The target is AseR, a helix-turn-helix transcriptional repressor from Eubacteriales. Its site is mostly helical and rich in basic and polar side chains, and the binder is an antibody Fv.

Target sequence: MDYASVLKALGESTRIKIIRLLAYRPMYVCELEFVLEMSQPRISQHLKILKHAGLVNDEKAGQKSIYSLNKNFLQKFLSSFVNFLEQPLAEISGFQKEYDRICNLEGNPDITKCKGNCGSFSK

Starting design: VH: EVQLVQSGAEVKKPGSSVKVSCKASGGTFNDVVDSWVRQAPGQGLEWMGAIIPVYGIPNYAQKFQGRVTITADESTSTAYMELSSLRSEDTAVYYCARDEDLRLSIHYWGQGTLVTVSS VL: NFMLTQPHSVSESPGKTVTISCTRSSGSIRSSGVQWYQQRPGSAPTTVIYENKKRASGVPDRFSGSIDSSSNSASLTISGLKTEDEADYYCQSADGSSSILVFGGGTKLTVL

Here is the predicted structure of the unmutated complex.
């Protein structure tokens, strides 16, 4: 799961508003233009980013497209991300070097010097 | 303020390719739209294509589909336009251009790069 | 997809007002938005008006943009004309669904 890619798509206030509106009901681009008071090109570019991330779907309705929230993908993404945060760090593929460095913190004089000034009451 | 600085002028033979670079300084990399626009001598402005660099997806004018490749390198804040199978009618000044807030428009212009295609 | 039509040239005397039109062949010009660019000879273009009527930074308020939805057109109006306003002017609009930009053919403004 590419967490950074999806989070980048969500990490903008207009796109959060679009997601929330599409959770209420599917909408055409012209409806989003009206509701958000934004030009068609800006709305369309936001929708392109959301669609590329898998967060919205579009369907043809005549010559126009109607956009909807991909609820299944969003639910799976959020569950996966929470599990990623709760998984033991040593078990996460791609974090072994970071985990090994964490295990070596106790023996690093630079870290001991940094922390000792903050917790000196124990002396 | 954003500044766009392009690579220098080039002279090319027909059938070859050219790659023009455009380095941005100032501003942000998120939610920008980078466009490439050319202008043949004595002619108007012609849009070639655009990319949203943070998302890496280019879109091209139909006229250039198959000959143009637009890319971006986030780590160096540099966009590139490569035009292949050059012909004499590709002789033009090539501009990089940028806007913010996902506007399909242009707020900042590069200085232009003259590409001359001659046999 | 769509075309933007501008007059080839316009002229007017210093101190007077000129209007340059830009007509879009299909799709709403108001919803799509219109930008205006100025290009002096030998120079890169600069942005004058964006989002129909907003002036870019440093652009004098004698430059203004407007939209006429009934004719599906935009206008750039320059009042108090100065000789330094002599340039080529391009309108530009877009289609968000196809992610394309289109320029008008350009208008040469002569200040006589």

The site centers on the stretch from S39 to H52, joined by K8, A9, E12 and R15 and by V29, C30 and E33. Binder residues are labeled heavy or light, and unlabeled residues belong to the target. Numbering runs sequentially along each chain. All structures here are model-generated, and every effect on binding is predicted from them, not measured. Each step is compared with the reference, the best design up to that point.

Step 1, heavy D31F in CDR-H1, scores far below the starting design. The aspartate forms a salt bridge with R15, although it also lies near the like-charged E12. Phenylalanine removes the charge, and the model cannot place the mutant reliably. The salt bridge probably outweighs the repulsion.

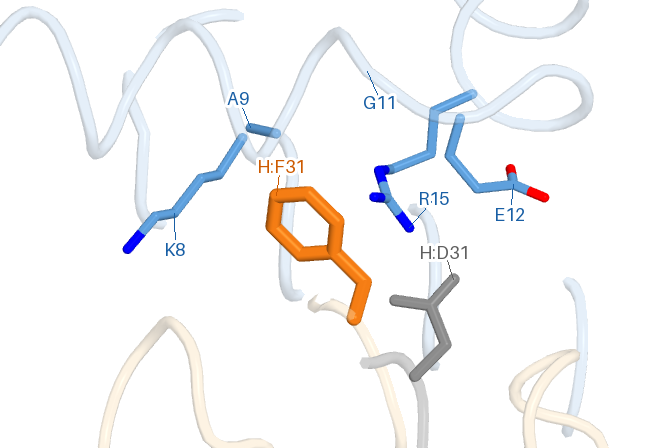
Heavy D31F near K8, E12 and R15, with the old side chain gray, the new one orange and target residues blue. Throughout, dashed lines are the polar contacts of just the one model drawn; the text goes by what most predictions agree on, which may be fewer bonds.

Step 2, heavy R103Y in CDR-H3, is predicted to be damaging. The arginine rests against R42 despite their shared charge. Its flexible chain may fit there better than a rigid ring, but the mutant's geometry is too uncertain to tell.

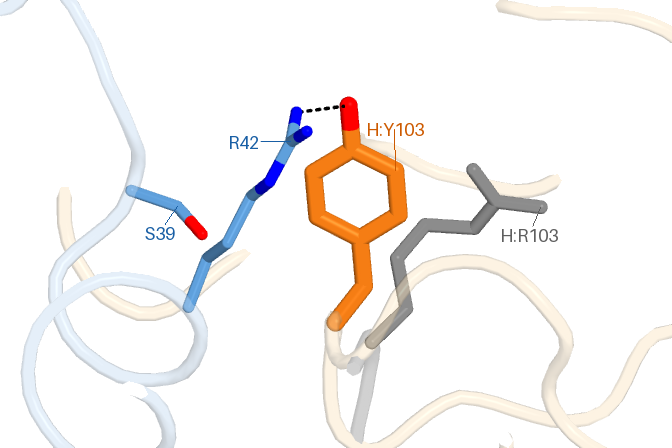
Heavy R103Y beside S39 and R42.

Step 3 pairs heavy D101E with heavy L102Y, and predicted affinity decreases sharply. In the reference, the backbone of heavy D101 hydrogen-bonds to R42, while heavy L102 nestles against Q45, H46 and I49. Larger side chains could crowd this part of CDR-H3, though no dependable structure emerges and neither mutation can be blamed alone.

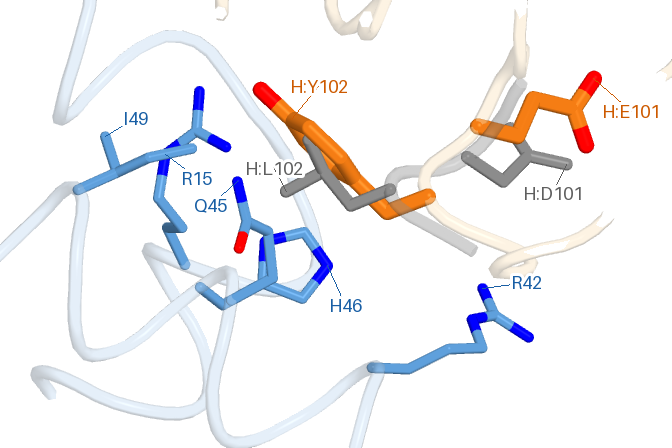
Heavy D101E and heavy L102Y with R15, R42, Q45, H46 and I49.

Step 4, light D95L in CDR-L3, comes out behind in the prediction. The aspartate only grazes Q40, and the leucine's placement is uncertain, so the contacts do not explain the loss.

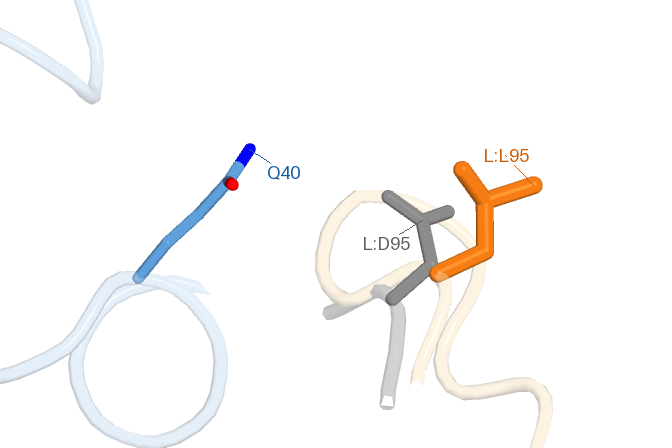
Light D95L next to Q40.

Step 5, heavy V33T in CDR-H1, is predicted to be tolerated, scoring about level with the reference. Valine has no stable target contact, and the similarly sized threonine merely brushes Q45. Elsewhere, the backbone hydrogen bonds from light S31 and light G96 to Q40 disappear. The starting design remains the reference.

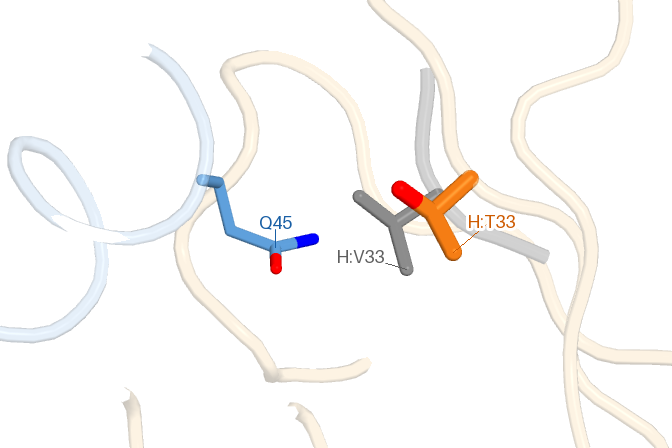
Heavy V33T next to Q45.

Step 6 combines light S31R with light G96S and is computed to be favorable. Both positions trade backbone hydrogen bonds with Q40 for packing against it, and the new CDR-L1 arginine forms a salt bridge with E33. Light S32 gains a hydrogen bond to Q40, while heavy L102 loses contact with I49. Pairing with an acid on this largely basic site plausibly helps, but the two mutations are not separated. Both are carried forward.

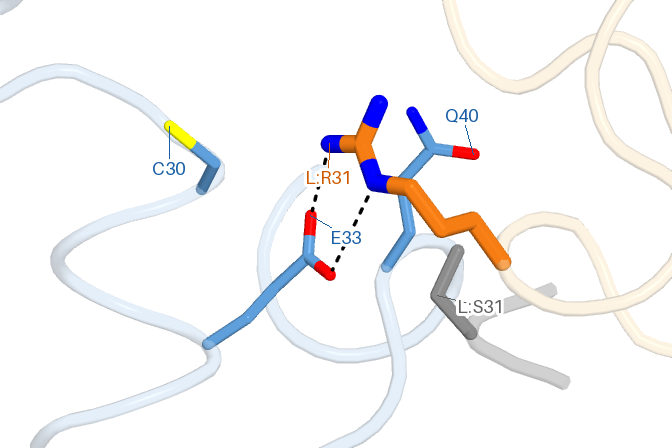
Light S31R with C30, E33 and Q40.

Step 7, light S96W, scores below the new reference. Where serine lies against Q40, tryptophan spreads over V29, Q40 and S44 and hydrogen-bonds to the latter two. However, light R31 stops packing against Q40, and the hydrogen bonds from light S32 to Q40 and light S99 to K48 are lost. The bulky ring seems to gain its contacts at its neighbors' expense.

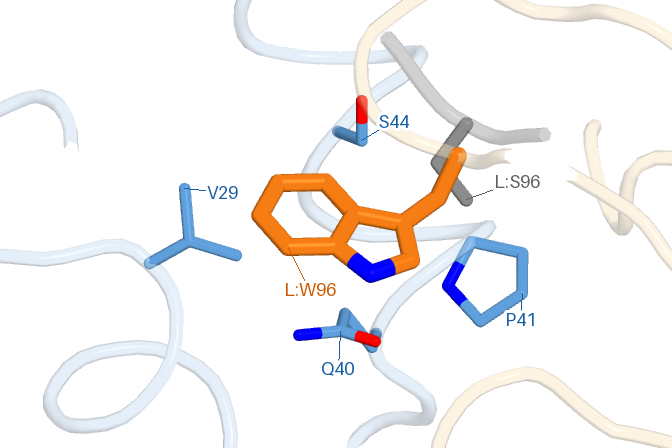
Light S96W among V29, Q40, P41 and S44.

Step 8 introduces heavy V54F and heavy G56D in CDR-H2, and predicted affinity increases. Phenylalanine keeps valine's packing against K8 and adds a backbone hydrogen bond to it, as heavy Y55 loses its own bond to the K8 backbone. The aspartate skims H52, where glycine had no lasting contact. A broader surface against the lysine and a negative charge near a basic site could each contribute. Both mutations enter the reference.

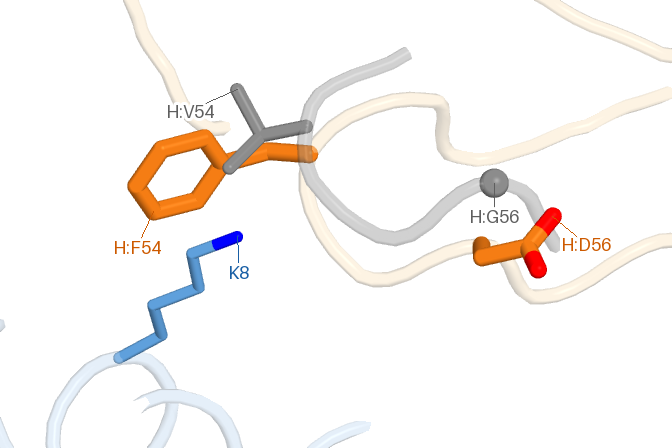
Heavy V54F and heavy G56D with K8.

Step 9, heavy F54Y, comes out ahead in the prediction and is kept. Tyrosine makes the same contacts with K8, and heavy L102 regains its packing against I49. The added hydroxyl has no evident partner on the target, so the local contacts leave the gain unexplained.

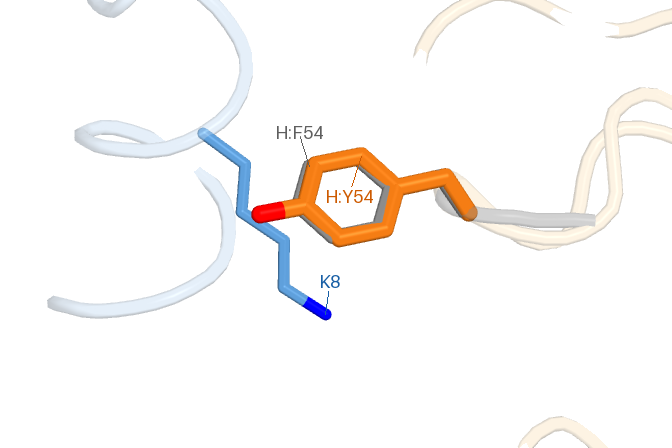
Heavy F54Y beside K8.

Step 10, heavy Y55T, is predicted to be severely damaging. The tyrosine lies against K8 and I49 and hydrogen-bonds to R15, whereas threonine reaches only H52. Heavy I57 loses I49 and H52, and heavy L102 loses I49. New contacts, including a salt bridge from heavy E74 to K8, do not compensate. The long aromatic side chain probably matters because it links two segments of the site.

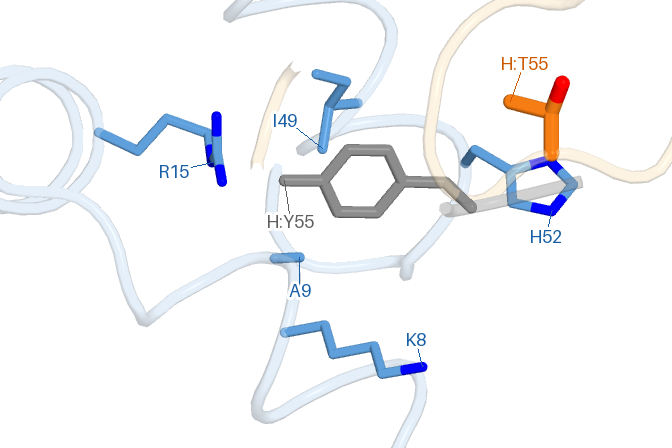
Heavy Y55T with K8, A9, R15, I49 and H52.

Step 11, light S32E with light S99F, is computed to be unfavorable. Glutamate preserves the hydrogen bond to Q40. Phenylalanine lies across S44, Q45 and K48 but cannot make serine's hydrogen bonds to Q45 and K48, and the salt bridge from heavy D31 to R15 also goes. Extra packing seems a poor exchange for these polar contacts, although either mutation could be responsible.

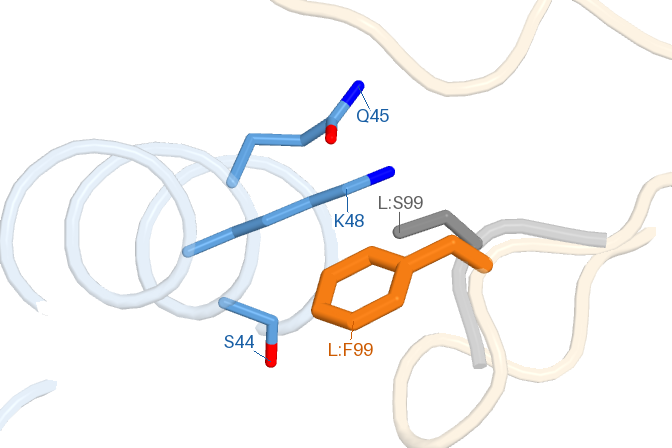
Light S99F against S44, Q45 and K48.

Step 12 joins heavy Y54F to light S99F and scores far below the reference. The K8 contacts persist, but light F99 again replaces hydrogen bonds with packing, and light S96 loses a hydrogen bond to Q40. Since heavy Y54F undoes step 9, the drop cannot be assigned to the light chain alone.

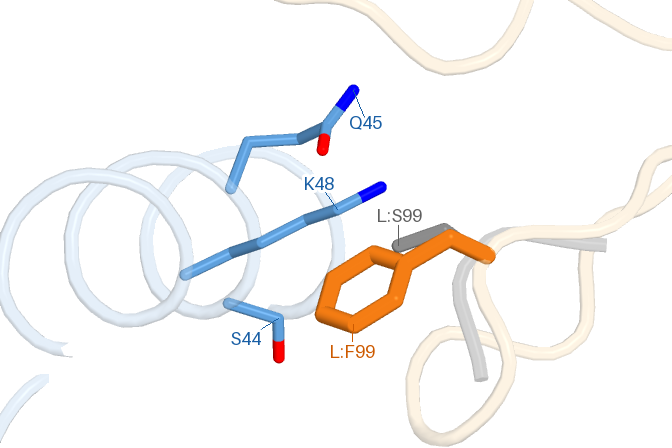
Light S99F with S44, Q45 and K48.

Step 13, heavy I52M in CDR-H2, is predicted to be advantageous. In the reference, isoleucine makes only glancing contact with Q45 and I49. Methionine packs against both, probably because its longer, unbranched chain reaches farther. The gain comes even though heavy D101 loses its backbone hydrogen bond to R42 and heavy L102 loses I49. This design becomes the reference.

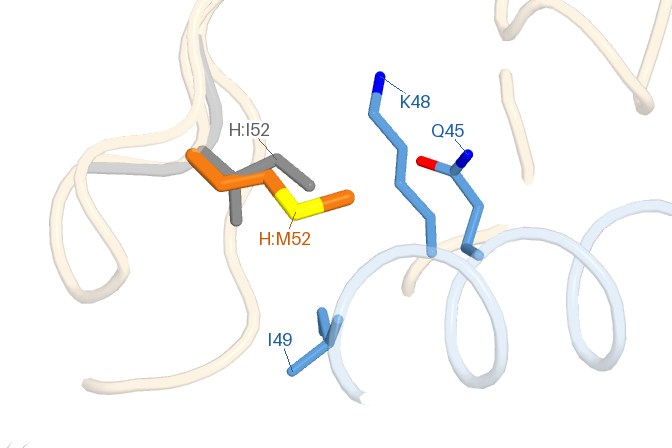
Heavy I52M near Q45, K48 and I49.

Step 14 applies heavy Y54F and light S99F to that reference, and predicted affinity decreases. As before, the K8 contacts hold while the CDR-L3 hydrogen bonds to Q40, Q45 and K48 are lost. The pair is therefore computed to be unfavorable with either residue at heavy position 52.

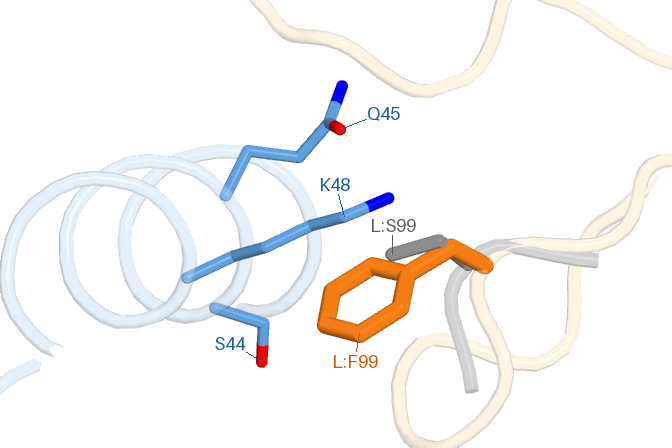
Light S99F alongside S44, Q45 and K48.

Step 15, heavy Y54F with heavy R103G, comes out far behind in the prediction. Phenylalanine retains the K8 contacts, but glycine gives up the arginine's packing against R42. Although heavy L104 now meets R42, heavy D31 loses its salt bridge to R15 and light R31 its packing against Q40. Glycine may loosen CDR-H3, but its effect is mixed with the reversal of step 9.

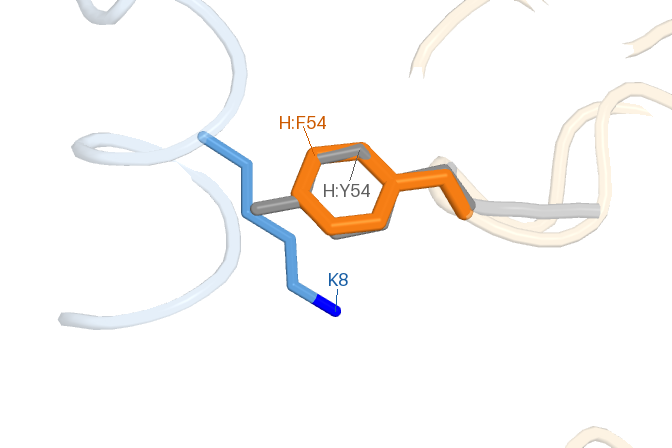
Heavy Y54F beside K8.

The best design overall is that of step 13, carrying heavy I52M, heavy V54Y, heavy G56D, light S31R and light G96S. It scores far above the start, and its interface is modeled with confidence.

Final design: VH: EVQLVQSGAEVKKPGSSVKVSCKASGGTFNDVVDSWVRQAPGQGLEWMGAIMPYYDIPNYAQKFQGRVTITADESTSTAYMELSSLRSEDTAVYYCARDEDLRLSIHYWGQGTLVTVSS VL: NFMLTQPHSVSESPGKTVTISCTRSSGSIRRSGVQWYQQRPGSAPTTVIYENKKRASGVPDRFSGSIDSSSNSASLTISGLKTEDEADYYCQSADSSSSILVFGGGTKLTVL

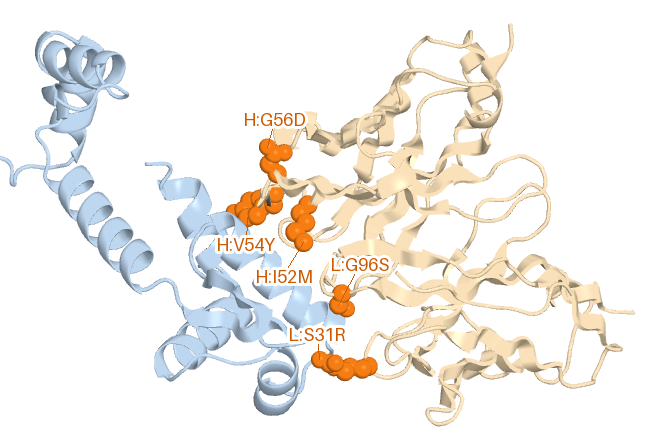
The final complex, with the target pale blue, the binder pale orange and side chains that differ from the start as orange spheres.

The predictions favor a binder that packs against K8, Q45 and I49 through CDR-H2, with tyrosines at heavy 54 and 55 and a flexible methionine at heavy 52. They also favor designs with complementary charges: an aspartate at heavy 31 for R15 and an arginine at light 31 for E33, though the latter is tested only in a pair. CDR-H3 fares best unchanged, with heavy D101, heavy L102, heavy R103 and heavy L104 covering P41, R42, Q45 and H46. Small hydrogen-bonding serines at light 32, 96 and 99 appear to suit Q40, Q45 and K48.

The predictions argue against shortening heavy Y55, replacing heavy D31 or heavy R103, and placing bulky aromatics in CDR-L3, where added packing comes with lost hydrogen bonds.